Mutating a minibinder against a DUF3558 domain-containing protein

The target, a DUF3558 domain-containing protein from Micromonosporaceae: MATGLSLSPGNPYGVPRTTGTGDRRGRNEREVRVRGRLCLIGAGVLMLTGCGGEDASPTRVAVPAPPVVELPASTAGGACELLDYPTVEQDLGIRFDVAAASRLKQTYTCVFRTEAAHQPDLTLSVIDISMDAAGFKTDLVPGGGRSVSGLGKAAYQLTAAPADEHGATAEIGWLGTDGRAASLRYTLPTGQGRDAAEELVAGLVALAKKIDTSNL

The starting minibinder, 65 residues long: MRNEITVSHEQKYFPRVKKLLGDGYDYHVKAHILFVKAASPMIAARAKQDVRNALGEDVDVRYLQ

Structure prediction before any mutation:
Amino acid sequence: MATGLSLSPGNPYGVPRTTGTGDRRGRNEREVRVRGRLCLIGAGVLMLTGCGGEDASPTRVAVPAPPVVELPASTAGGACELLDYPTVEQDLGIRFDVAAASRLKQTYTCVFRTEAAHQPDLTLSVIDISMDAAGFKTDLVPGGGRSVSGLGKAAYQLTAAPADEHGATAEIGWLGTDGRAASLRYTLPTGQGRDAAEELVAGLVALAKKIDTSNL
Amino acid sequence: MRNEITVSHEQKYFPRVKKLLGDGYDYHVKAHILFVKAASPMIAARAKQDVRNALGEDVDVRYLQ
């Protein structure tokens, strides 16, 4: 059950906190990022690498890829309207290219991933019910969650060890100034441990600060 | 034009979707979304129609964007 994967008893809002049961996919985010940084440094013109032939005929300028079929994440609707691929890439270093929206009762969810793999993924959840900080701290902060300052009215961070079908996870949860609770959870591919998840926390906090839950 | 669809529902209904569609798809669950990747866009279109026909036109089945 999706809602049964992370739920604590007594959650009055029914918000699932998934622990992620992932699948066994290769690591994409870190390797792409590292390889991408190396490639970018190499020429400084990685995009349109036909730069050596920028004066070349149209047929020589690295044949343009067909028009990109990728639509903005916001076309998925719901929670996917709160965040976009370039902003995620800026803070987390990975360019996702597909997004899927879902709503269950009052919880809106957006899952970002690449077309090529199930992980890594970035999952944004927002509860469309107003609550106060006391309720958030009592009902939604998971065991082991550590307080985060400077994010919304209240916030926590949590990392978890790898599971059988995915790598470690990093999660930021917060109470927006509008009283809606939200979370970002980044799930790493199999083979990436908690140290990698800890490295993501600062970027996830930066990303969370850019999400305006009132736009839901 | 994608060869993947999403079914948005409570996870308890996802085994029924997998039984309906059978082998030949890559299935992945995240949150309240079942991702179903087909071998081709034509097969994905058929899967989408089959899920809607079996679970009703109110079920949220989309092409992955």

The site lies mostly on the target's strands, where a nonpolar patch of V98, A100 and V111 is accompanied by the charged R113 and D121. The binder covers the patch with I33, F35 and L64, while its E4 pairs with R113 and its K30 with D121.

All structures and binding effects here are computed, not measured. Each step mutates the working design, meaning the best variant so far, and is compared with it.

1. In which direction does D26->Y/F35->L push predicted binding? Sharply downward, so the start remains the working design. Binder D26, on strand 2, hydrogen-bonds to target H118, and F35, on strand 3, rests against target A100, V111 and R113. The variant cannot be placed reliably. Losing the carboxylate, the phenyl ring or both could be responsible.

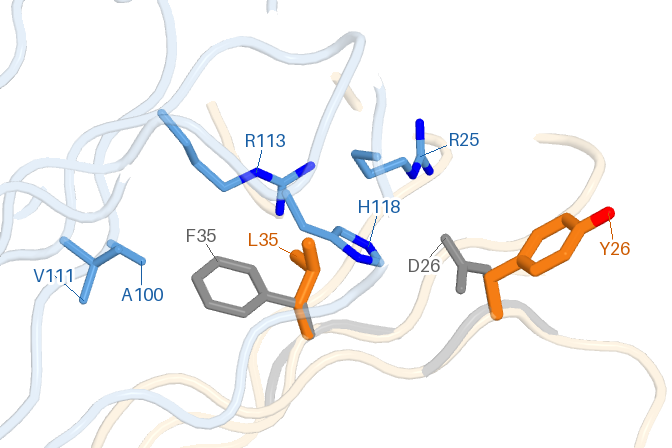
D26->Y/F35->L overlaid on the earlier pose, with old side chains gray, new ones orange, and target residues, including A100, V111, R113 and H118, blue. Throughout, dashed lines are the polar contacts of just the one model drawn; some don't hold up in repeat predictions, and the text doesn't count them.

2. Does S8->Q leave predicted affinity intact? No, it drops steeply, and serine stays. From binder strand 1, S8 hydrogen-bonds to the backbone of target A101 and sits against S102. Glutamine yields no trustworthy pose, perhaps because it is too long for a spot so near the target's backbone.

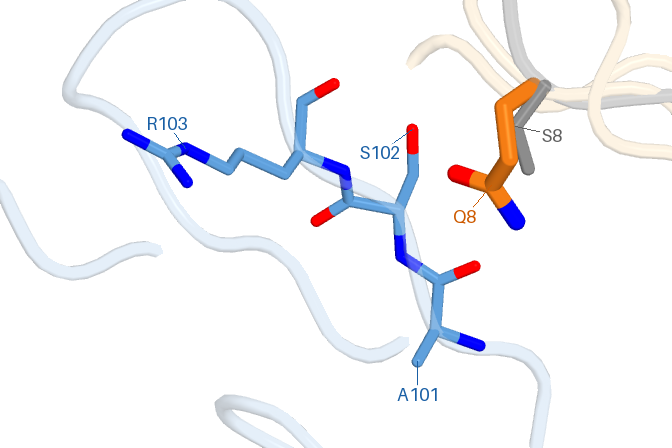
S8->Q overlaid on the earlier pose, beside target A101, S102 and R103.

3. Does the Q11->E variant hold onto the target as well as before? Yes, it is predicted to hold better, and becomes the working design. Neither side chain at this helix 1 position keeps a steady target contact. However, the binder shifts, its A31 backbone gains a hydrogen bond to target S102, and its I33 meets target A101, so the benefit may be indirect.

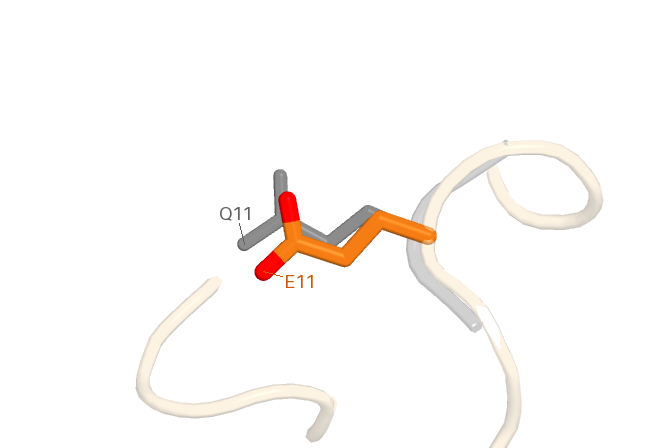
Q11->E in the new pose, with no target residue near enough to draw.

4. Does R52->E improve or worsen modelled binding? It improves it, and is carried forward. Position 52, on binder helix 2, has no lasting contact before or after. The pose moves and the binder becomes more negative, but the contacts do not explain the gain.

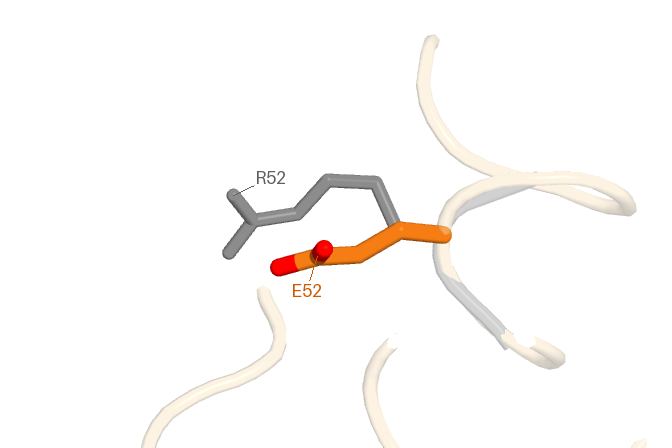
R52->E in the new pose, with no target residue in drawing range.

5. Does L21->V/K30->A tend to help or spoil predicted binding? It spoils it, and is dropped. Binder position 21, on helix 1, has no steady contact either way. K30, on strand 2, lies against target V111, forms a salt bridge with D121 and hydrogen-bonds to T187. Alanine keeps only the V111 contact, and the shifted binder also loses the hydrogen bonds from its S8 and A31. Losing lysine is the likelier cause, though the pair does not isolate it.

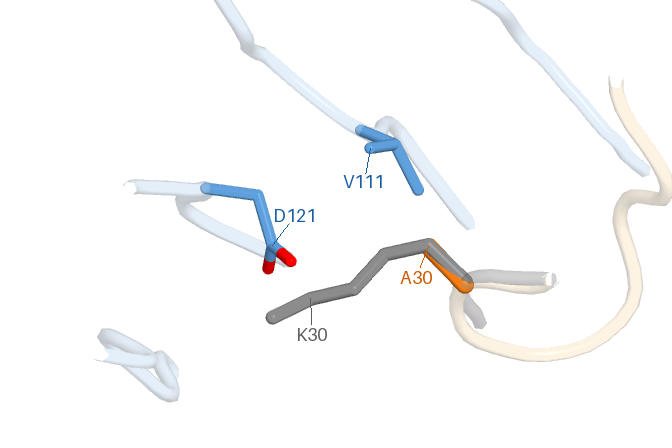
K30->A beside target V111 and D121.

6. Which way does A31->R move computed binding? Far downward, so alanine stays. This binder loop residue touches target T109 and bonds through its backbone to S102. No dependable pose emerges with arginine, whose bulk may keep the loop from settling close.

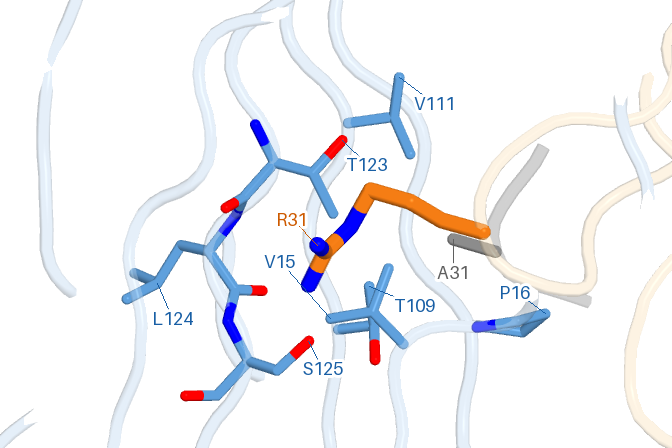
A31->R overlaid on the earlier pose, near target T109, V111 and T123.

7. Is predicted affinity unchanged by H9->A/M42->E? No, it increases, and both mutations join the working design. Binder positions 9, in a loop, and 42, on helix 2, lack steady target contacts in either version. The pose shifts, but no contact accounts for the gain, and neither mutation can be credited alone.

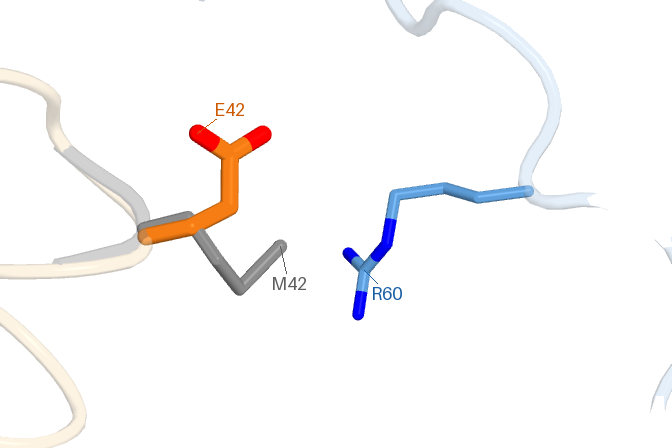
M42->E with target R60.

8. Does the F35->I variant grip the target as well as before? No, its predicted hold is far weaker, and F35 is retained. The binder's ring spans target A100, V111 and R113, whereas the isoleucine variant finds no reliable placement. Being hydrophobic is apparently not enough. A need for a broad, flat side chain would also fit the leucine variant in step 1.

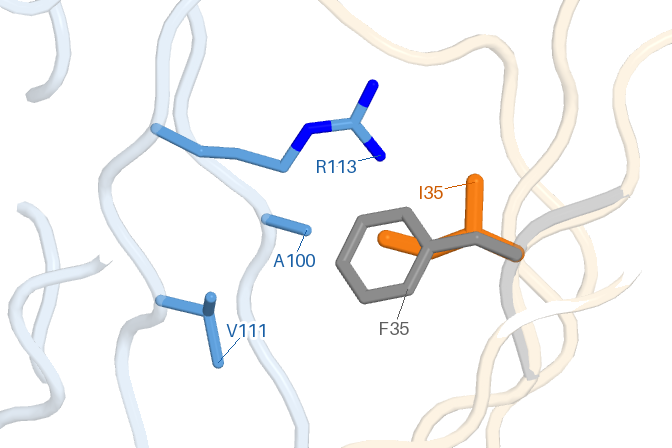
F35->I overlaid on the earlier pose, with target A100, V111 and R113.

9. Is D60->E better or worse for modelled binding? Neither; it looks neutral and is not kept. The pose shifts, but neither acid on binder strand 4 engages the target steadily, so extra length with the same charge seems to matter little.

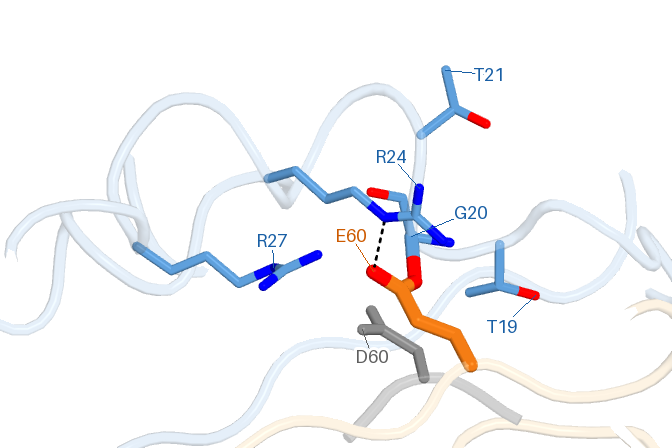
D60->E near target T19, T21, R24 and R27.

10. Is H28->Q expected to strengthen or weaken binding? It seems to do neither, so histidine stays. Both residues lean on target H118 from binder strand 2, despite a change in pose. That contact apparently does not need a ring.

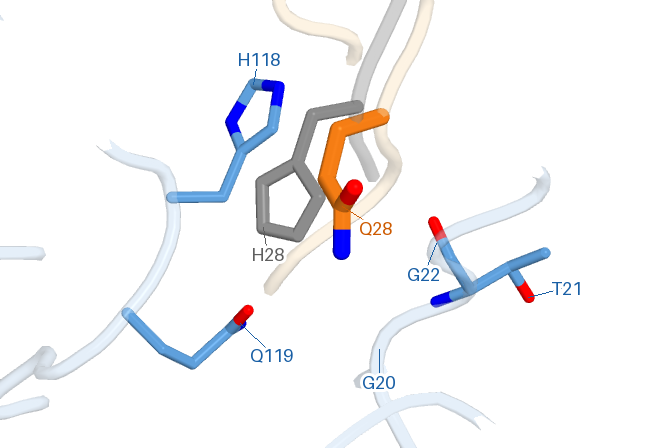
H28->Q near target H118 and Q119.

11. Where does K30->E/A31->E send predicted binding? Downward, and the pair is set aside. Binder E30 still touches target V111, but loses the T187 hydrogen bond and puts a negative charge beside D121, lysine's former partner. Binder E31 meets target T109 and T123 in place of the backbone bond to S102. Both glutamates form salt bridges with target R185 in the shifted pose, which apparently cannot make up for the losses.

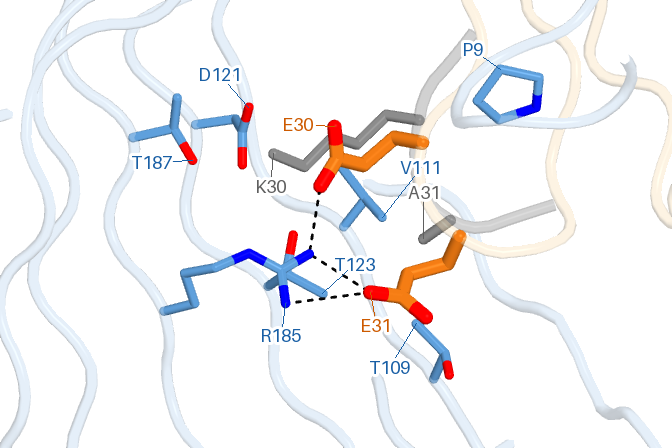
K30->E/A31->E among target T109, V111, D121, T123, R185 and T187.

12. Does predicted affinity survive R62->K? Yes, it is about the same, and the working design stands. On binder strand 4, R62 rests on target A76 and hydrogen-bonds to its backbone. Lysine only grazes A76 as the pose shifts, suggesting that this bond contributes little.

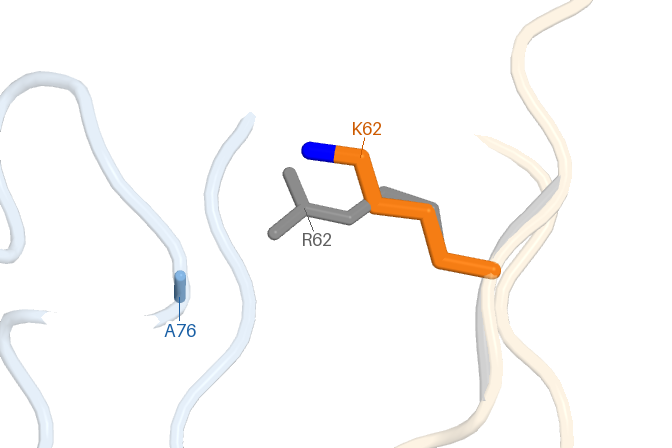
R62->K beside target A76.

13. Does the Q65->E variant hold on as well as before? Yes, about as well in the prediction, and it is not adopted. The binder's terminal residue stays against target L71 and, in a shifted pose, adds a backbone-to-backbone hydrogen bond with A99. A bond at a potentially mobile chain end may be worth little.

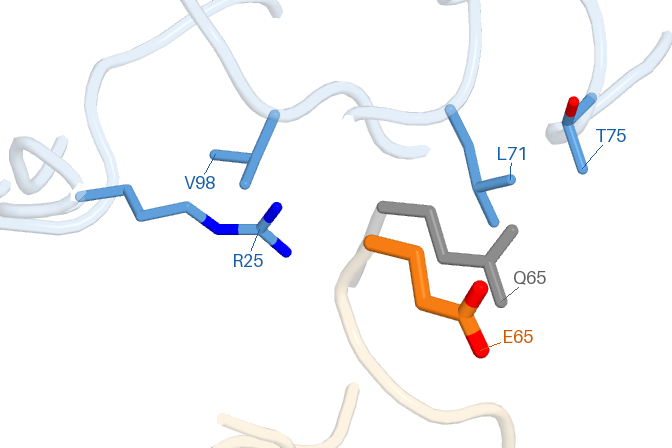
Q65->E near target L71, T75 and V98.

14. Does E11->A/H32->F improve or worsen computed binding? Neither, so the working design is unchanged. Binder position 11 still has no steady contact. In the binder's loop, H32 touches target P9 and L104, while F32 touches V15 and L104, and the shifted binder loses its A31 bond to S102. The mutations could each be neutral or could offset one another.

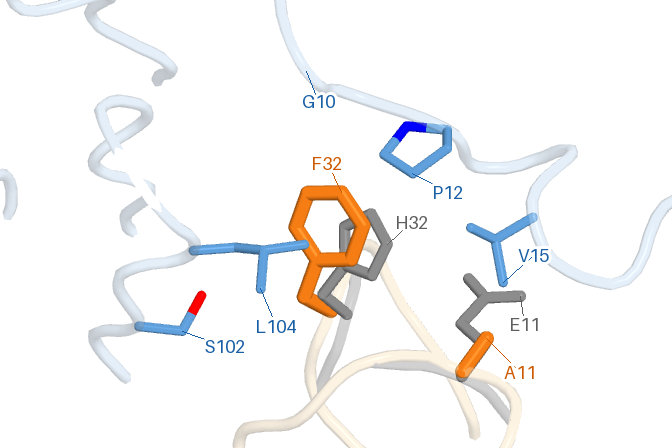
E11->A/H32->F, with target V15, S102 and L104.

15. Does E42->R/R62->K tend to help or harm predicted binding? It seems to do neither, and is not carried forward. Binder position 42 remains without a lasting contact, and in this shifted pose K62 keeps the hydrogen bond to target A76's backbone. Since R62->K alone is neutral, a negative charge at 42 appears unnecessary.

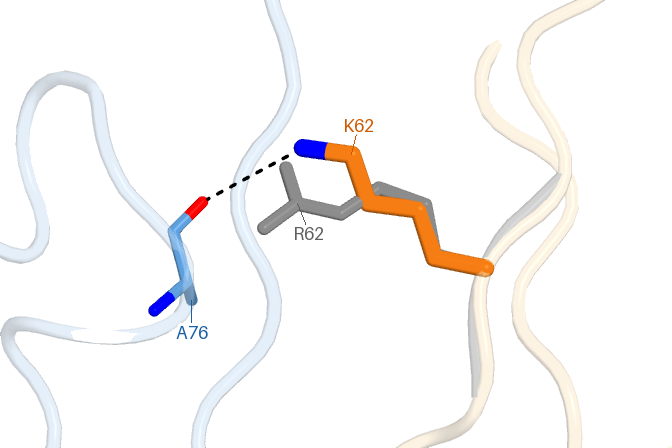
R62->K, from the E42->R/R62->K variant, beside target A76.

16. In which direction does K30->Y/A31->H push predicted binding? Steeply downward, and the pair is rejected. The binder takes a different pose. Its Y30 lies against target V111, R113, H118 and D121 and hydrogen-bonds to the H118 backbone, while its H31 touches and bonds to target R17. Gone are the D121 salt bridge and these positions' bonds to T187 and S102, for which the new contacts seem poor substitutes.

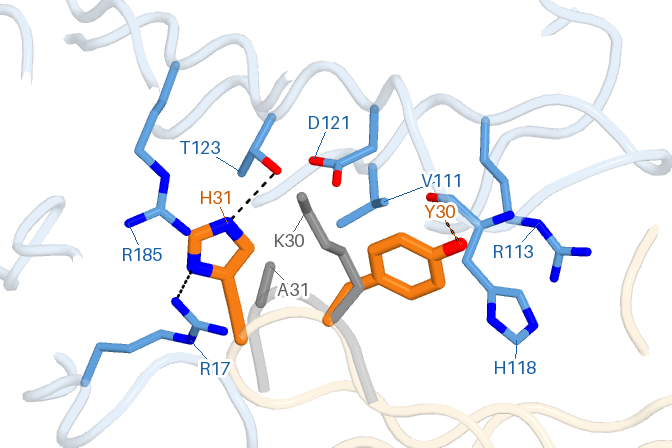
K30->Y/A31->H with target R17, V111, R113, H118 and D121.

The best design overall comes from step 7, carries H9->A/Q11->E/M42->E/R52->E, and is predicted to bind far better than the start, with a confidently modelled interface.

Its sequence: MRNEITVSAEEKYFPRVKKLLGDGYDYHVKAHILFVKAASPEIAARAKQDVENALGEDVDVRYLQ

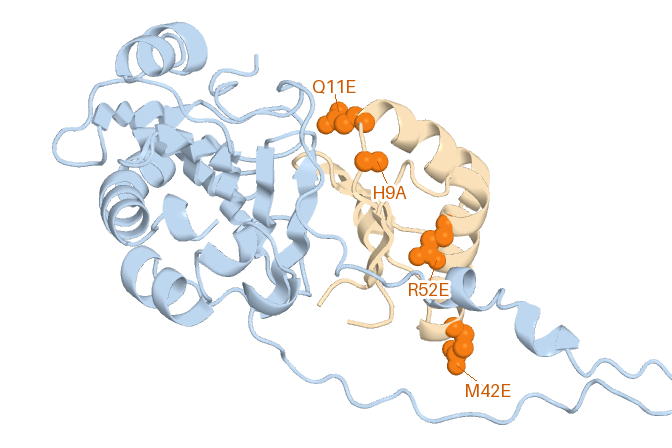
The final complex, with the target pale blue, the binder pale orange and side chains that differ from the start as orange spheres.

So what does this target want? The predictions favor a small hydrogen-bonding side chain at binder position 8, a compact residue at 31, and an aromatic ring at 35 alongside I33 on the nonpolar patch. They also favor lysine at 30, reaching target D121 and T187, though it is only ever replaced together with another residue. Binder E4 and D26 supply acidic partners for target R113 and H118, but neither is tested alone. Binder positions 28, 60, 62 and 65 tolerate the similar residues tried.

The predicted gains all come from positions without steady target contacts. Each improving step makes the binder more negative, yet steps 14 and 15 remove negative charge at no clear cost, so charge is not a full explanation. The predictions favor varying those outer positions while avoiding bulk at 8 or 31, a smaller aliphatic residue at 35, and the loss of the positive charge facing target D121.